Designing a minibinder against the Burkholderiales mannitol repressor

Target sequence: MNEIQKAHARFVEEMGVVDNTVHVLLKGHLLIEEALSRIIDQFVFHREHVAEARLSFAGKVHLCRALCLRKNDLGEWDLIAALNAFRNVIAHTLQSPQRARKFDRVKEIYLREAATMSGIEDVRESSEADVVLLACGHCLGFLSSFEGDARVFRQLVFNMDRSLNPELTPFDL

Starting binder: MTEEEKKQVEEIRELAKELADEYFEEFIKKNDSGLSPKEKKRIKRALLTFVEAAVKRRLFYSNRHSDFFDF

Structure prediction before any mutation:
């Protein structure tokens, strides 16, 4: 809950005043990458070596999916990948069939995965920028929930280490 | 859709709406002043989908297989 609140506050702070597709997508993509990095950091004990690995966005996605014990196939992973694919295309073209196809894929997956949201039918009529904003928000909510689980896991490892090795210097949470 | 799945959908919608409304009110208290009604509506909808995604992930784990941690 506390981590979800922190992620929520940062999402609103960064995205509340951005209203064109390029800016929304680039900022949302950055926030998603930060969330992926925070999740990875919960599972490692020497974070400098993760930084030295210089993982790409896609590399971080794959690693996070590997860390999901039983939820590596949830559709939100497809949505994250679709946003990354759209981000990669949008830098090269203002209009193209390829750009439109990547956006349509984002919208398709978002509508599928967020089908339970009140007012989801209104999204079909929403602007491109608003659809991207919603897709990024959905991904960040999903990742915030996973980050919470990852932090609980790290706390359990810490508690076990303290119990088994009380004489040793505790690792940093 | 099964009856269990329909119940799960309603639980997600209700909880997500309550939490999103609470978070939106806290945001307005701390950050308001400069936002137009259109911007507030946009933010509120984005908050709803954010919270629903988080709740959906949590309830999917809790209700289907009784696993509390899925690491």

All structures and binding effects here are computed predictions that only experiments could confirm.

1. Problem: Binder R57 lies against target F142, S145 and F146 and salt-bridges D149. What does R57Y do to the starting design, our first template? Solution: Computed binding holds level, and the template stays. Y57 keeps that packing, adds target K71 and hydrogen-bonds to D149, which may offset the lost salt bridge.

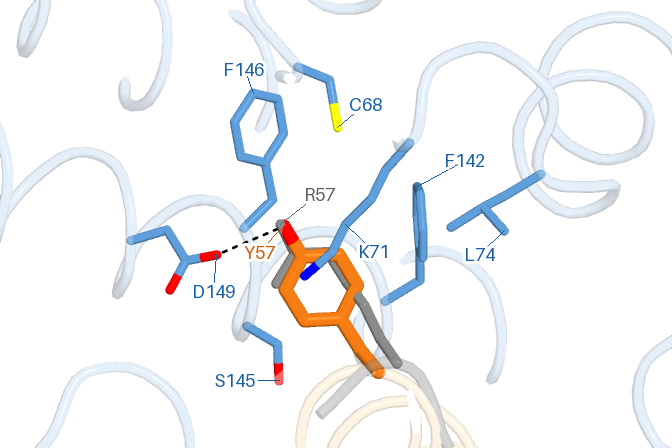
R57Y near target F142, F146 and D149, with the old side chain gray, the new one orange and target residues blue. In every panel, a dashed line is a polar contact in that particular model; the discussion ignores those that don't recur across predictions.

2. Problem: Binder R45 and R57 pair with target D130 and D149 respectively, while binder Y61 rests on target K71. How does R45Y+R57I+Y61E fare? Solution: Computed binding goes down, and the variant is dropped. Y45 hydrogen-bonds to target D122, I57 retains some packing, and E61 pairs with target K71 but sits near acidic D149. These contacts probably cannot replace two arginine salt bridges.

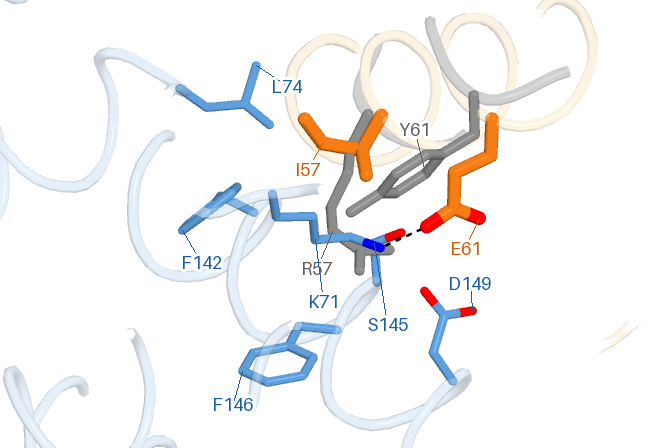
R57I+Y61E near target K71, F142 and D149.

3. Problem: D70, in the binder's tail, has no lasting contact with the target. What follows from D70E? Solution: The change is predicted to be harmless but is not adopted. E70 keeps the charge and likewise finds no stable partner, which probably explains the result.

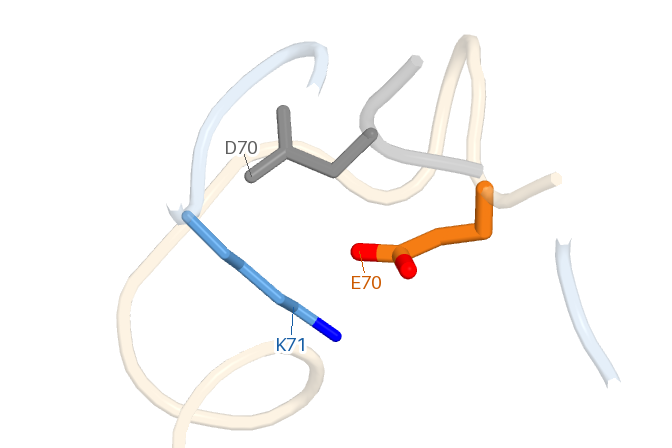
D70E near target K71, with the old binder overlaid on the new pose.

4. Problem: Binder E52 hydrogen-bonds to target T116 and M117, binder F69 touches target V152, and binder Y23 has no regular partner. What does Y23P+E52G+F69M do? Solution: Computed binding hardly moves, and the template stays. G52 and M69 only graze the target, while binder I12 and R13 gain contacts with target T116 and A115, respectively. Those gains may compensate, although proline and glycine usually destabilize helices.

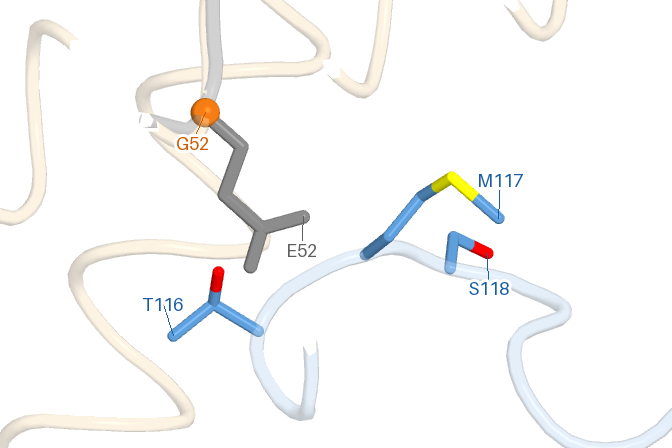
E52G near target T116, M117 and S118.

5. Problem: Binder A54 sits on target G141, binder K56 salt-bridges target E76 and E113, and binder F71 brushes target D149. How does A54V+K56Y+F71S compare? Solution: It is computed to be unfavorable and is set aside. V54 adds target I4, Y56 rests on target M117, and S71 has no stable contact. Losing both salt bridges is a plausible cause, though no change is isolated.

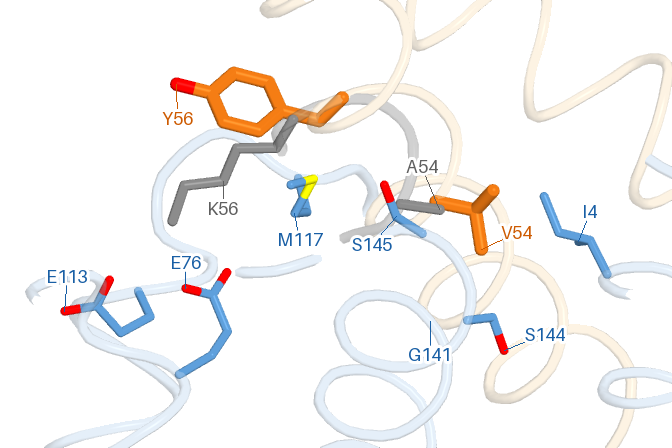
A54V+K56Y near target I4, E76, E113 and M117.

6. Problem: Binder R58 pairs with target D149, while binder D70 and F71 make little contact. What is the effect of R58D+D70N+F71E? Solution: It is computed to be neutral, so the template stays. D58 hydrogen-bonds to target S145 but faces the like charge of D149, and neither new tail residue engages. The R58 salt bridge appears dispensable here.

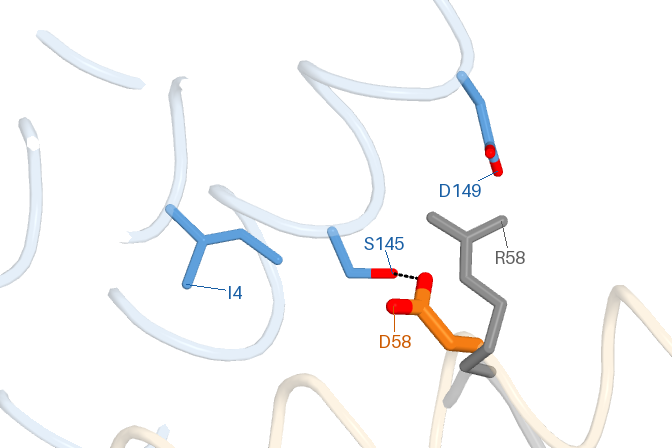
R58D near target S145 and D149.

7. Problem: E26, in the binder's first helix, has no consistent target partner. What happens with E26D? Solution: Computed binding is about the same, and E26 stays. The shorter acid also makes no lasting contact, and binder Y61 leaves target K71 at little apparent cost.

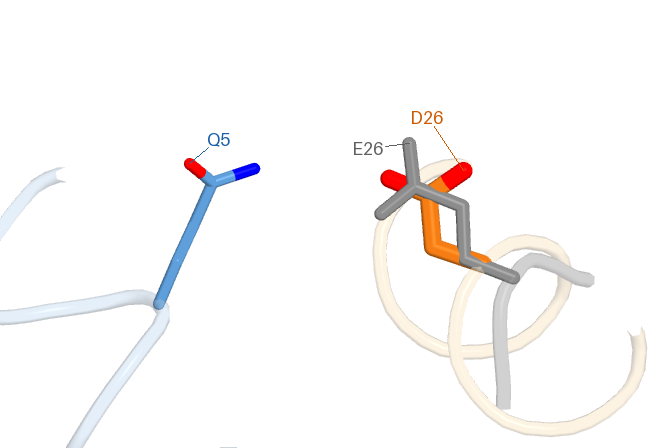
E26D near target Q5.

8. Problem: Binder Y23, in the first helix, and S33, in a loop, lack stable contacts, and binder D67 grazes target R70. What does Y23W+S33K+D67R do? Solution: It is predicted to strengthen binding and becomes the template. W23 lies against target I4, Q5 and H8, while binder E26 and F27 now reach target Q5 and A9. K33 and R67 make little or no contact. The larger ring plausibly engages the target's N-terminal helix, though it is not tested alone.

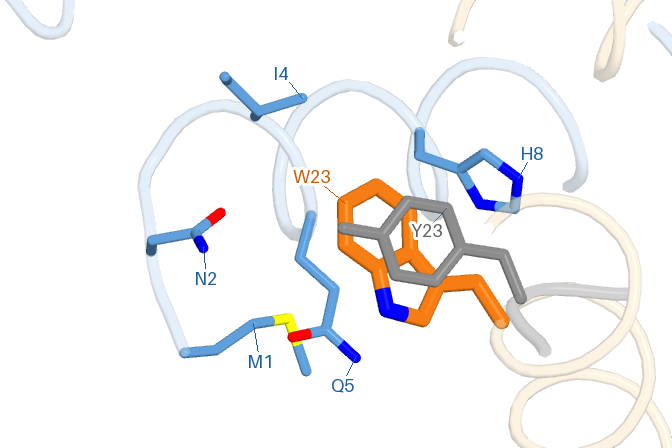
Y23W near target I4, Q5 and H8.

9. Problem: K56, in the binder's second helix, pairs with target E76 and E113. What does K56R bring? Solution: Computed binding goes up, and the change is kept. R56 retains the salt bridge to target E76 and a hydrogen bond to the E113 backbone, and adds one to H138. Arginine's extra hydrogen-bond donors may suit this site enough to outweigh lost salt bridges to target E113 and, from binder R45, to target D130.

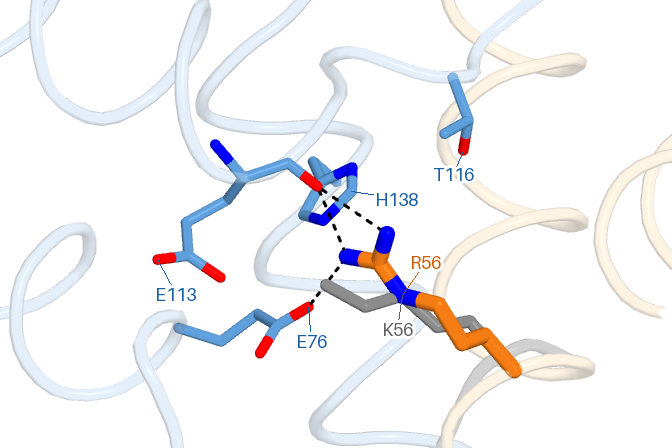
K56R near target E76, E113 and H138.

10. Problem: Binder F71 now nestles among target F43, L69, F146 and F153, with backbone hydrogen bonds to L69 and R70. Binder L47 touches target H8, F11 and V12, and binder A20 skims target H8. How does A20L+L47M+F71H fare? Solution: Computed binding goes down sharply, and the variant is dropped. H71 and L20 have no stable contacts, and M47 loses target F11. Polar histidine probably suits the hydrophobic pocket poorly, but the other changes may contribute.

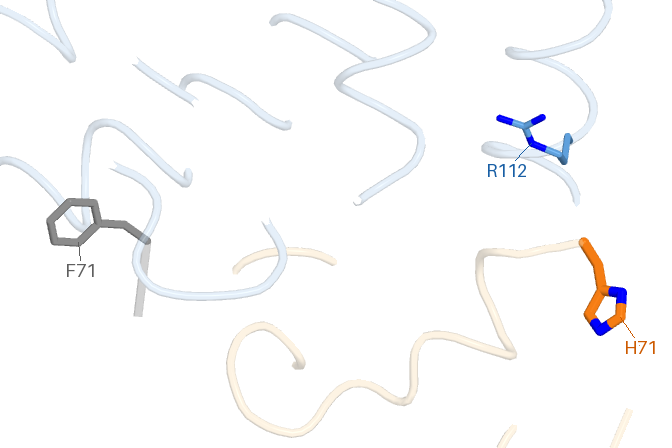
F71H near target R112, with the old binder overlaid on the new pose.

11. Problem: Binder W23 covers target I4, Q5 and H8, while binder F50 and A54 sit between that helix and target G141. What about W23Y+F50Y+A54G? Solution: It is predicted to leave binding much as it was, and the template stays. Y23 keeps only target H8 and G54 makes slight contact, but Y50 adds hydrogen bonds to target S144 and the H8 backbone. Gains and losses may cancel.

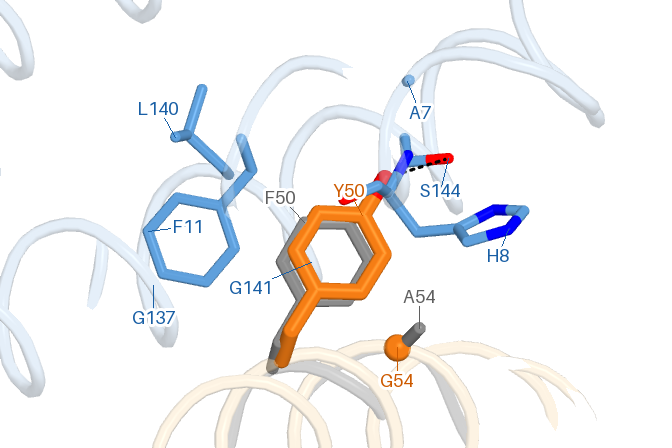
F50Y+A54G near target H8, G141 and S144.

12. Problem: Binder R57 bonds to target S145 and D149, binder Y61 touches target L74, and binder F71 fills its pocket. What does R57Q+Y61W+F71Y do? Solution: It is predicted to be harmful and is not kept. Q57 loses those bonds, W61 rests on target K71, and Y71 leaves the pocket. Either the missing charge or the cost of burying a hydroxyl could be responsible.

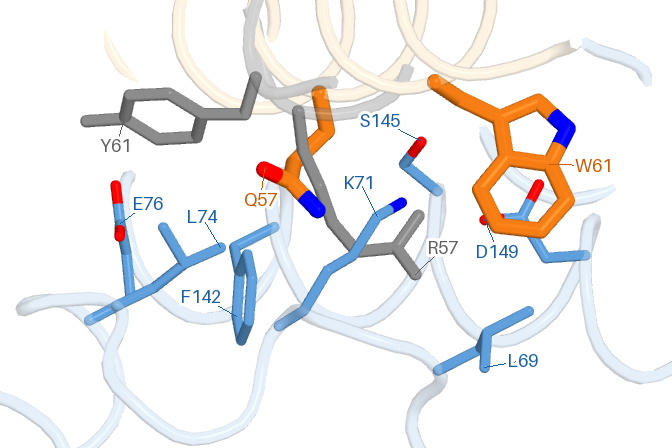
R57Q+Y61W near target K71, S145 and D149.

13. Problem: Binder R57 still lies along target F142 and F146 and pairs with D149. How does R57Y alone fare on this template? Solution: It is predicted to weaken binding, so R57 stays. Y57 again hydrogen-bonds to target D149, but binder F71 loses target F43 and its backbone bond to target L69. Tyrosine may disturb tail contacts that were absent in variant 1.

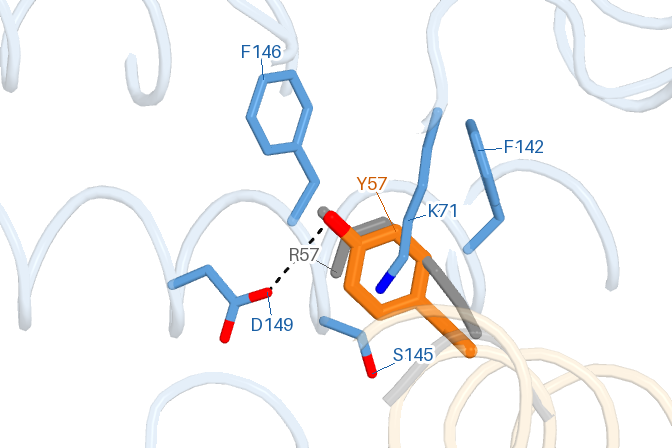
R57Y near target K71, F146 and D149.

14. Problem: Binder V9 and R13 contact target T116, and binder F69 lies on target F153 and L156. What comes of V9I+R13K+F69L? Solution: It is computed to be favorable and becomes the template. I9 stays on target T116, and K13 meets target M117. Binder L69 keeps both partners, adds target V152 and bonds through its backbone to target R70. Leucine may seat the tail better, though the three effects cannot be separated.

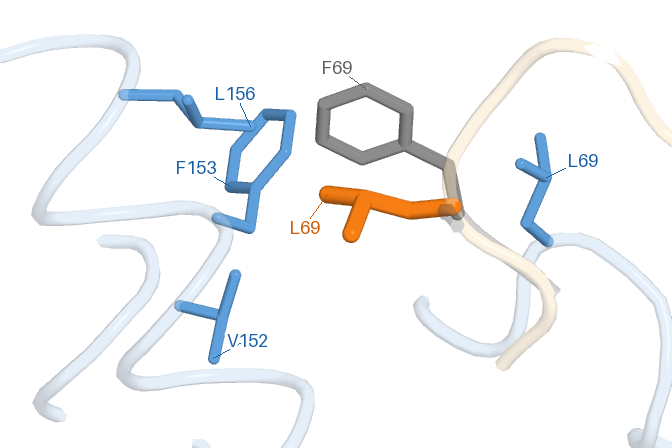
F69L near target V152, F153 and L156.

15. Problem: Binder R57 retains its bonds to target K71, S145 and D149. What does R57Y do on the updated template? Solution: It is predicted to weaken binding greatly and is discarded. Y57 keeps the packing and hydrogen-bonds to target D149, but loses its bonds to K71 and S145. Binder F68 loses target L69, and binder L69 loses target R70 and V152. Arginine seems to matter more as the tail becomes more engaged.

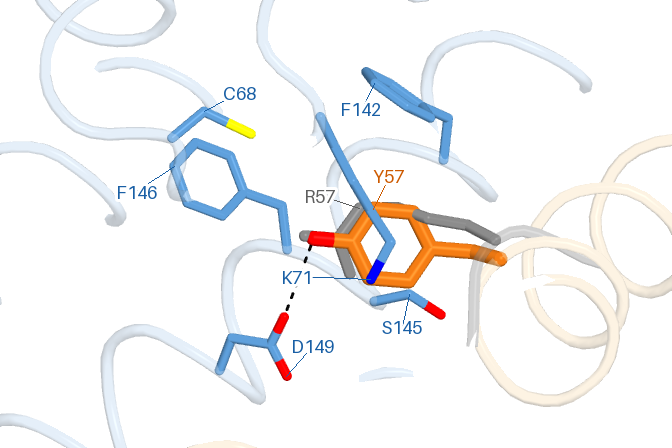
R57Y near target K71, S145 and D149.

The best design is variant 14, which carries V9I+R13K+Y23W+S33K+K56R+D67R+F69L and is predicted to bind far better than the start.

Final binder: MTEEEKKQIEEIKELAKELADEWFEEFIKKNDKGLSPKEKKRIKRALLTFVEAAVRRRLFYSNRHSRFLDF

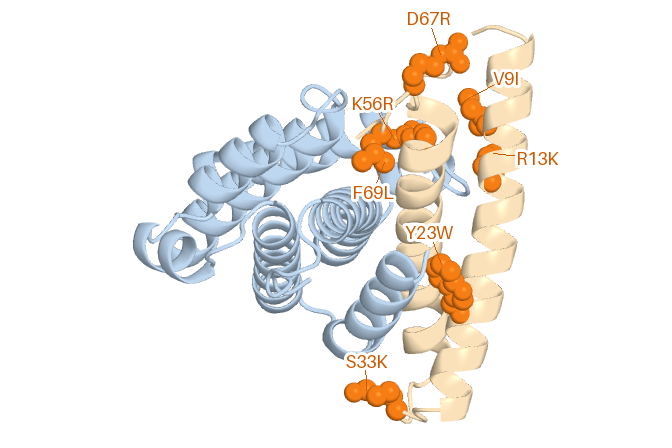
The final complex, with the target pale blue, the binder pale orange and the changed side chains as orange spheres.

The predictions favor a binder whose second helix lays nonpolar A46, L47 and F50 against the target surface around F11, L133 and G141, flanked by positive charges. Binder R42 meets target D130, binder R56 meets target E76, and binder R57 meets target D149. Arginine at 56 and 57 has the clearest support, since both positions are tested alone.

With less certainty, they favor a large aromatic at binder position 23 against target I4, Q5 and H8, leucine at binder 69 against target V152, F153 and L156, and phenylalanine at binder 71 in the pocket around target F43 and F146. They disfavor variants that remove the charge at binder 56 and, once the tail is seated, those that replace binder R57 or put a more polar ring at 71. A change predicted to be harmless on one template needs checking again on the next.